The target is an AlpA family phage regulatory protein from Pseudomonadaceae.

Target sequence: MKQKKPANPPAPLLFTMAEVMELLKYKSRQAVYDLLRRDETFPRPRRTPTGYLVWLSAEVFAWVSALPVAEFTGADAIEAHALRELEAAR

Starting nanobody, numbered sequentially along the chain: QVQLAESGGGLVQAGGSLRLSCAASGRISSFDAMGWFRQAPGKERDFVAGIIISKGYTYYADSVKGRFTITRDNYKNTLYLQMDSLKPEDTAVYYCKGIRIGSGGIVLYAVWGQGTLVTVSS

Co-folded model of the target and the binder:
Amino acid sequence: MKQKKPANPPAPLLFTMAEVMELLKYKSRQAVYDLLRRDETFPRPRRTPTGYLVWLSAEVFAWVSALPVAEFTGADAIEAHALRELEAAR
Amino acid sequence: QVQLAESGGGLVQAGGSLRLSCAASGRISSFDAMGWFRQAPGKERDFVAGIIISKGYTYYADSVKGRFTITRDNYKNTLYLQMDSLKPEDTAVYYCKGIRIGSGGIVLYAVWGQGTLVTVSS
């Protein structure tokens, strides 16, 4: 048997909407729906028998891990720097 | 920005074990996710294992599941990869990566280490 430690909780197989929002730093469910609509590469959810949307957590992790670093140029680079400063200050 | 440095690579016989370390120059909690990737000569860099830093959730490529274990130590600011039951096909340069996710699901920055070579002989 592998060495047991008081360690990380086991990863959930599924993410709820709230967990997707937490990882991707979204403030609303609408932002996730907008992502699903505009980006075919974002994982499609499944619906539980009780009607909740859920995602395979490994798919969400793989998707965010494969995203390129956001690129900004010119005036956009100035705005991107400001956004990063605001994000760091939170 | 936090820098990453891998260590622990080397030559090992098939069936053996190695533990890789990825030391951060600052707090690993500055990343939202970290992971290990590997690149064999002439091949693309492949995902091996990853972790969501805040929650400790771990993810593995199918080829290593059950053999490799990713962990982190927030006090030492170090990410680890325990590699057991090594096979010759695990031979590669292993890289550590960290990402910071910004509002709206963008990757604000990503940091790679320099890599550490693992050679598994038959």

All structures and binding effects here are computed predictions that experiments would have to confirm.

## Step 1: I52W+Y109L

Does I52W+Y109L strengthen, weaken or preserve binding? It strengthens it, by this estimate. In CDR2, I52 rests against the target's L23 and F61, and the larger tryptophan also reaches V64, plausibly covering more of this hydrophobic patch. CDR3 position 109 only grazes the target with either side chain. Neither substitution is tested alone, and both enter the parent sequence.

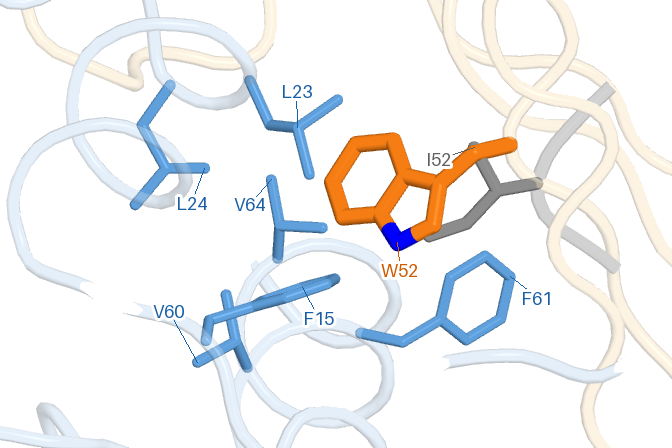
I52W near target L23, F61 and V64, with the old side chain gray, the new one orange and target residues blue. In every panel, a dashed line is a polar contact in that particular model; the text goes by what most predictions agree on, which may be fewer bonds.

## Step 2: W52T+I101L

Would W52T+I101L tighten or loosen the grip on the target? Loosen it greatly, the prediction says. The nanobody settles in a different orientation, with T52 leaving the target's hydrophobic patch for E79 and L83. In CDR3, position 101 trades target K25 and V64 for A82 and E85. The parent sequence stays.

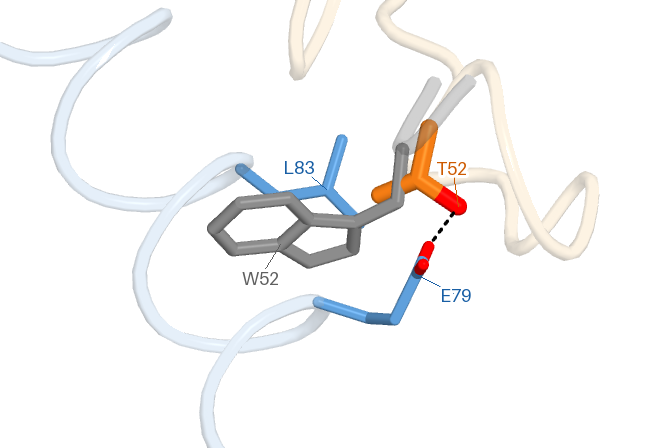
W52T beside target E79 and L83, with the old binder laid onto the new pose.

## Step 3: W52T+L108E

Is the W52T+L108E variant a stronger binder? No, it is predicted to be far weaker. The nanobody again shifts, bringing T52 to target E79 and L83. In CDR3, L108 lies against target F72 and hydrogen-bonds to R84 through the backbone, whereas glutamate finds no lasting partner. The shared W52T is a suspect, though not isolated. Neither substitution is kept.

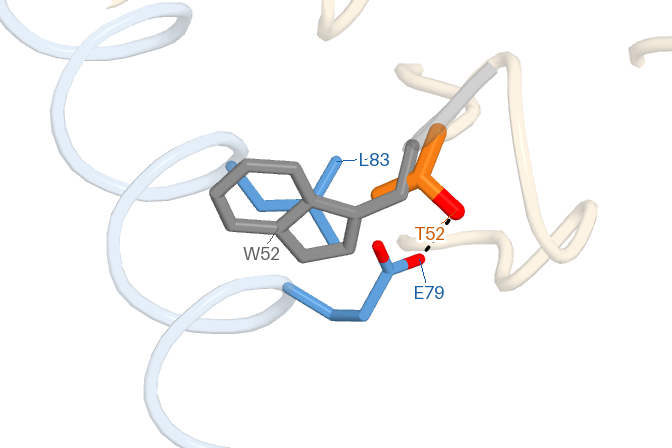
W52T near target E79 and L83, with the old binder superimposed on the new pose.

## Step 4: I99L

Does I99L improve binding, or is it a liability? Neither; it is predicted to be neutral. This CDR3 side chain moves from target V64 to neighboring S65. The two isomers are similarly large and nonpolar, which may make the trade even. The parent sequence keeps I99.

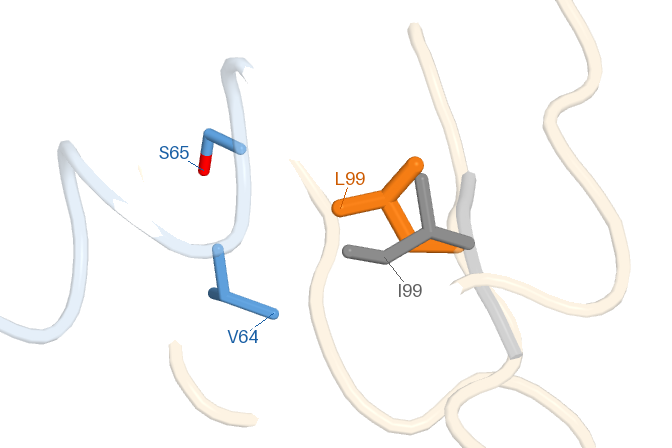
I99L beside target V64 and S65.

## Step 5: Y59F

Tighter or looser binding after Y59F? Tighter, as modelled. Removing the hydroxyl from this CDR2 ring costs a hydrogen bond to target S57, but the ring keeps A11, S57, A58 and F61 and adds F15. Framework residues F37 and F47 gain contacts along the target's A62–A66 stretch, while the binder's W52 and Y57 lose some. The largely nonpolar site seems to prefer a plain ring. Y59F is carried forward.

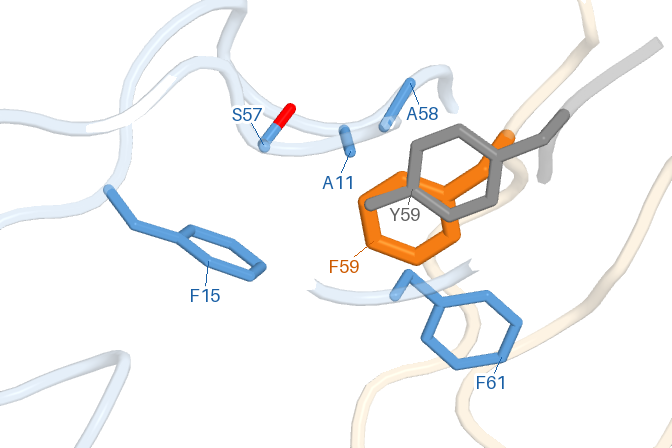
Y59F among target A11, F15, S57, A58 and F61.

## Step 6: W52S+K55P

Does the W52S+K55P variant bind less well than the parent sequence? No, about as well, by prediction. Of tryptophan's target partners F15, E22, L23 and F61, serine keeps only F61, adding a backbone hydrogen bond to N8. Nearby in CDR2, proline replaces K55's salt bridge to target E22 with packing against E22 and L23, and the binder's S54 now hydrogen-bonds to E22. These contacts may compensate for the missing ring. The parent sequence is unchanged.

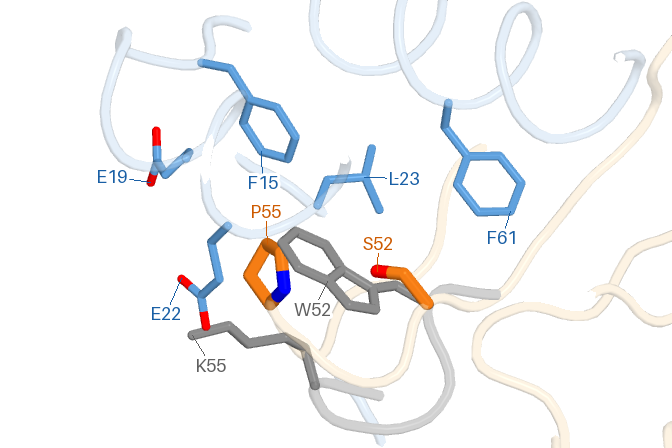
W52S and K55P near target F15, E22, L23 and F61.

## Step 7: S30D+Y57R

Is binding strengthened, weakened or preserved by S30D+Y57R? Greatly weakened, by this estimate. S30 in CDR1 has no regular target partner, while Y57 in CDR2 lies against target A11 and P12. Aromatic rings stack well on proline, so arginine may be a poor replacement. The variant cannot be placed reliably on the target, leaving the cause uncertain, and it is dropped.

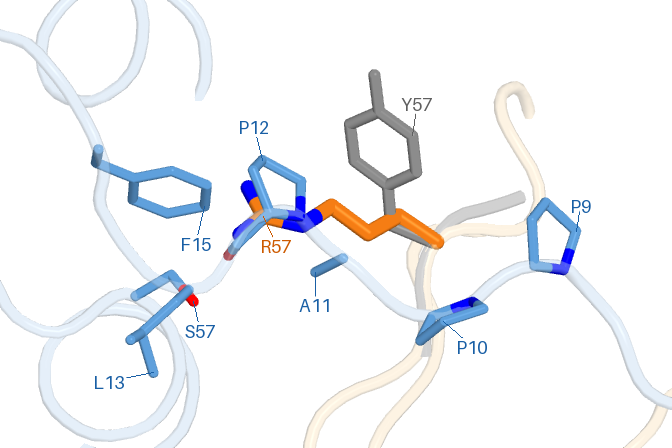
Y57R near target P9, A11 and P12, with the variant laid onto the earlier design's pose.

## Step 8: W52V

Would W52V make the grip tighter or looser? Much looser, in the prediction. Valine still touches target L23 and F61 but no longer reaches F15 or E22, and the binder's F37 and F47 lose contacts too. Shrinking this side chain appears costly without compensation like that proposed in step 6. W52 stays.

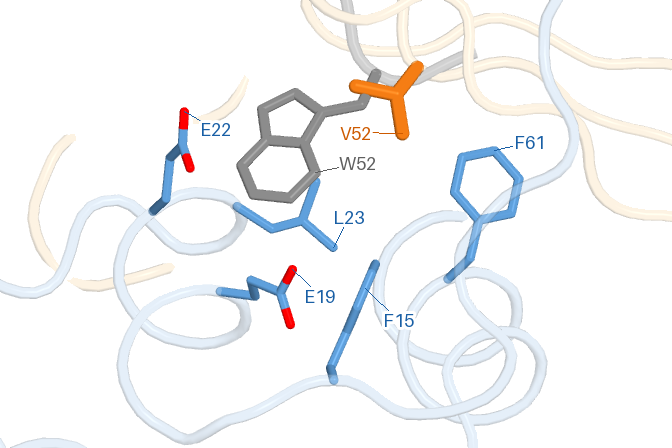
W52V facing target F15, E22, L23 and F61.

## Step 9: L108F

Does L108F make a stronger binder? No, it is expected to bind about as well. Leucine contacts target E87 and makes a backbone hydrogen bond to R84, while phenylalanine only brushes V69 and R84. The contacts do not explain why this loss costs so little. L108 is retained.

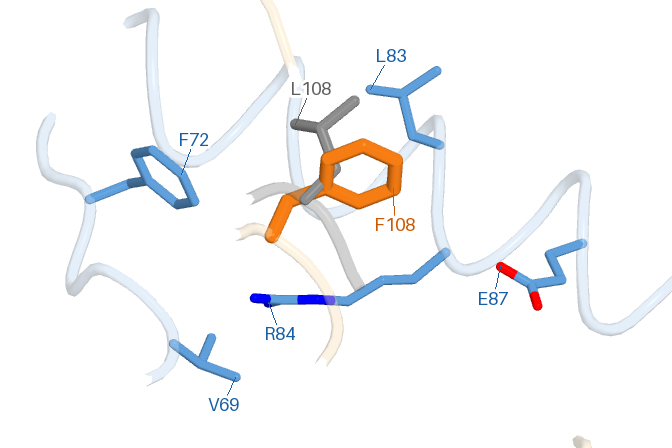
L108F near target V69, R84 and E87.

## Step 10: D32Y+Y57L

Is D32Y+Y57L an improvement or a liability? A large liability, as computed. It removes both the salt bridge from CDR1's D32 to target K25 and the aromatic ring against target A11 and P12. No dependable binding arrangement emerges, and either loss could be responsible. The parent sequence stands.

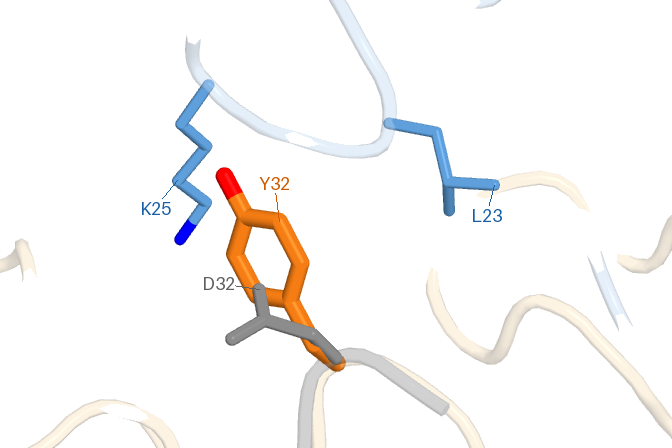
D32Y beside target L23 and K25, with the variant laid onto the earlier design's pose.

## Step 11: A33I+I99L

Is binding tighter or looser with A33I+I99L? Tighter, by prediction. In CDR1, alanine touches only target F61, while isoleucine extends to L23, V64 and S65, apparently filling spare room on the hydrophobic patch. Position 99 stays against target V64, though the binder's I101 loses its hold there. I99L alone was neutral in an earlier parent sequence, which points toward A33I, but the two may cooperate. Both are carried forward.

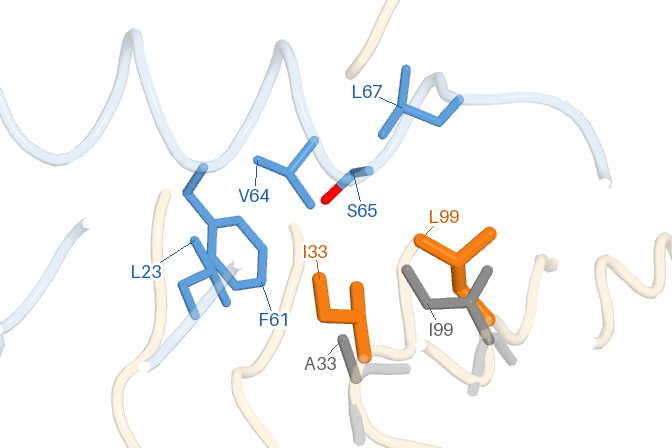
A33I and I99L near target L23, F61, V64 and S65.

## Step 12: L99K+S103I

Does L99K+S103I bind less well than the parent sequence? Yes, far less well, as modelled. Lysine exchanges leucine's nonpolar contact with target V64 for hydrogen bonds to the backbone of V64, S65 and L67, which may not repay the cost of burying a charge. CDR3 position 103 only skims the target before and after, and the binder's I33 and F37 lose contacts. The blame cannot be divided, and neither substitution is kept.

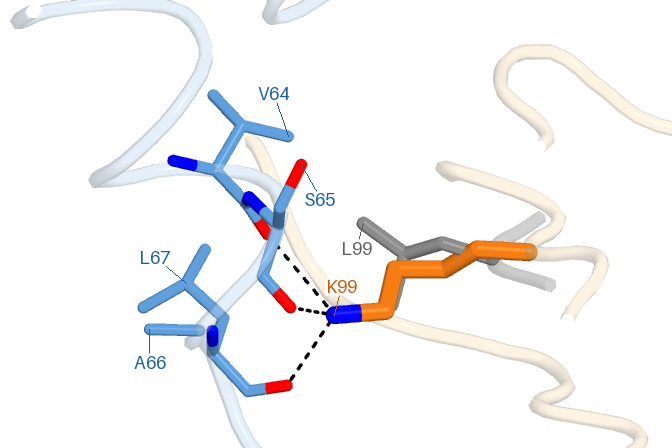
L99K beside target V64, S65, A66 and L67.

## Step 13: G104M

Does G104M strengthen binding, weaken it or preserve it? It preserves it, by this estimate. Both residues hydrogen-bond backbone to backbone with target K25, and methionine adds no steady contact. This CDR3 position seems to work through its main chain. The parent sequence keeps glycine.

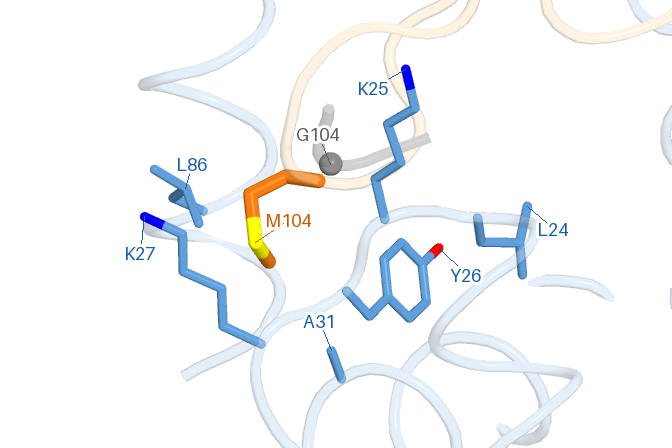
G104M near target L24, K25, Y26 and K27.

## Step 14: R100Y

Would R100Y tighten the grip or loosen it? Neither, the prediction suggests. In CDR3, arginine forms a salt bridge with target E87 but sits close to the positively charged K25. Tyrosine gives up both the attraction and the repulsion, resting against E87 and hydrogen-bonding to it and to target R90. The effects may cancel. R100 stays.

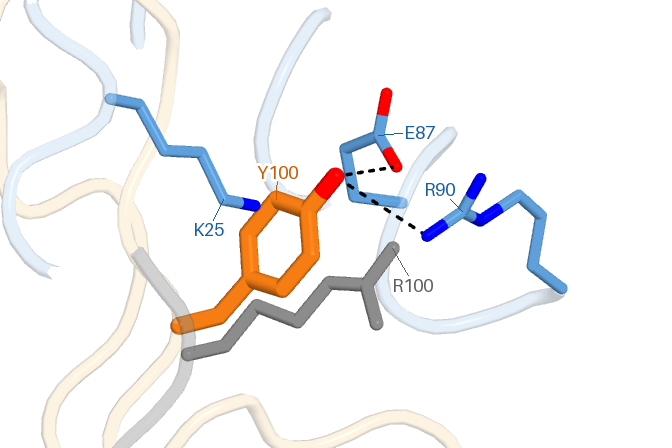
R100Y among target K25, E87 and R90.

## Step 15: W52P+F59H

Is the W52P+F59H variant a stronger binder? No, it is computed to be much weaker. Proline retains only target F61, and the more polar histidine loses target S57 and A58. The binder's I33 also parts from target L23, V64 and S65. The hydrophobic center of the interface appears to thin out, though neither substitution is isolated. Both are discarded.

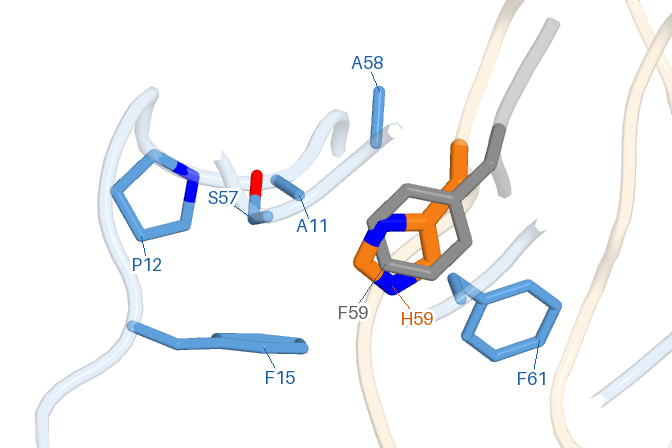
F59H near target A11, F15, S57, A58 and F61.

## Step 16: S103T

Does S103T help binding, or is it a liability? Neither; the predicted effect is neutral. Serine grazes target K25 and K27, while threonine's extra methyl allows closer contact with K27. Touching a flexible lysine probably earns little. The parent sequence keeps S103.

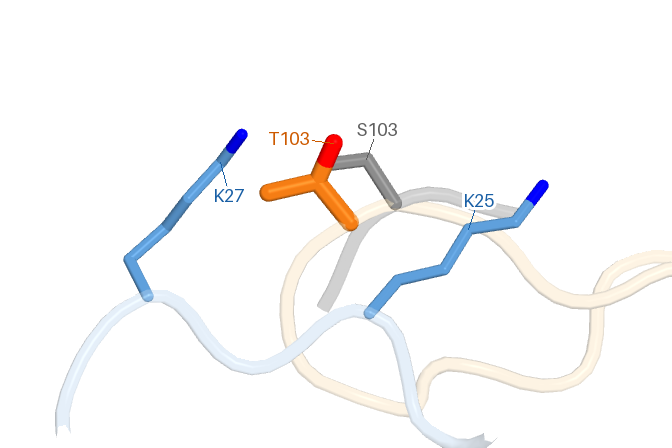
S103T beside target K25 and K27.

## Step 17: W52T+I101L

Tighter or looser binding after W52T+I101L in the current parent sequence? Far looser, by prediction. This time the nanobody stays at its site, but threonine holds only target F61, losing F15, E22 and L23. L101 keeps the backbone hydrogen bond to target K25 and gains V64, while the binder's I33 and F37 lose contacts. The result resembles W52V, suggesting that the lost ring matters. Neither substitution is adopted.

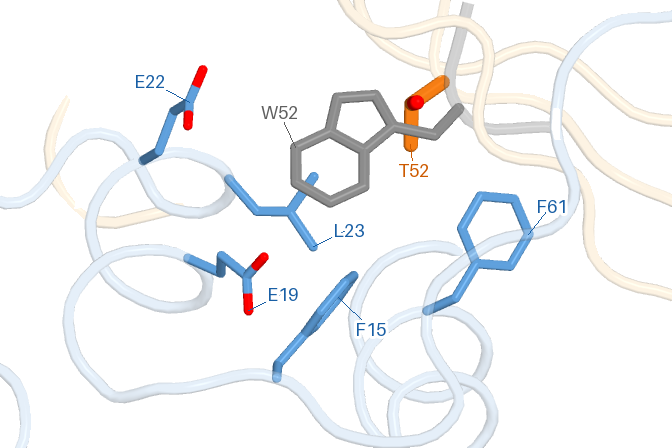
W52T facing target F15, E22, L23 and F61.

## What the target wants

The best design comes from step 11 and carries A33I, I52W, Y59F, I99L and Y109L. It is predicted to bind far better than the starting nanobody, with a confidently modelled interface.

Final sequence: QVQLAESGGGLVQAGGSLRLSCAASGRISSFDIMGWFRQAPGKERDFVAGIWISKGYTFYADSVKGRFTITRDNYKNTLYLQMDSLKPEDTAVYYCKGLRIGSGGIVLLAVWGQGTLVTVSS

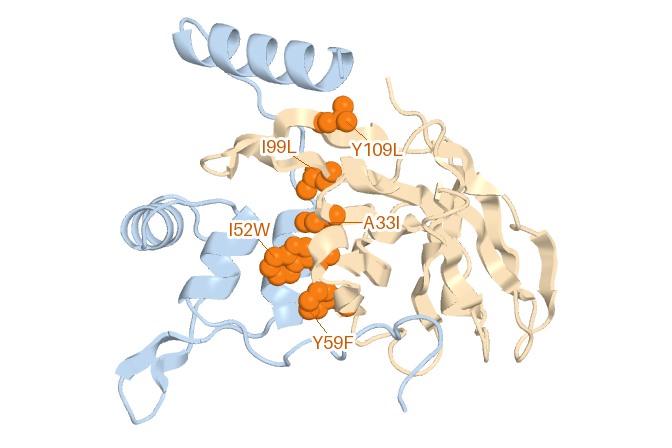
The final complex, with the target pale blue, the binder pale orange and side chains that differ from the start as orange spheres.

The predictions favor nonpolar coverage of the target's F15, L23, F61 and V64. The binder supplies it with tryptophan at 52, phenylalanine rather than tyrosine at 59, isoleucine at 33 and an aliphatic residue at 99, flanked by framework F37 and F47.

Around this center, the favored design keeps Y57 against the target's proline-rich loop and salt bridges from D32, K55 and R100 to target K25, E22 and E87, although those from 55 and 100 appear replaceable. In CDR3, K97 hydrogen-bonds to the target backbone, as do the main chains of G104, G105 and V107. Modest changes at 103, methionine at 104 and phenylalanine at 108 bring no predicted gain.

The predictions argue against shrinking W52, which is tolerated only as serine paired with K55P. They also disfavor variants that replace Y57 or D32, put histidine at 59, or add charge at 99 or 108, though each of those changes is seen only alongside another substitution.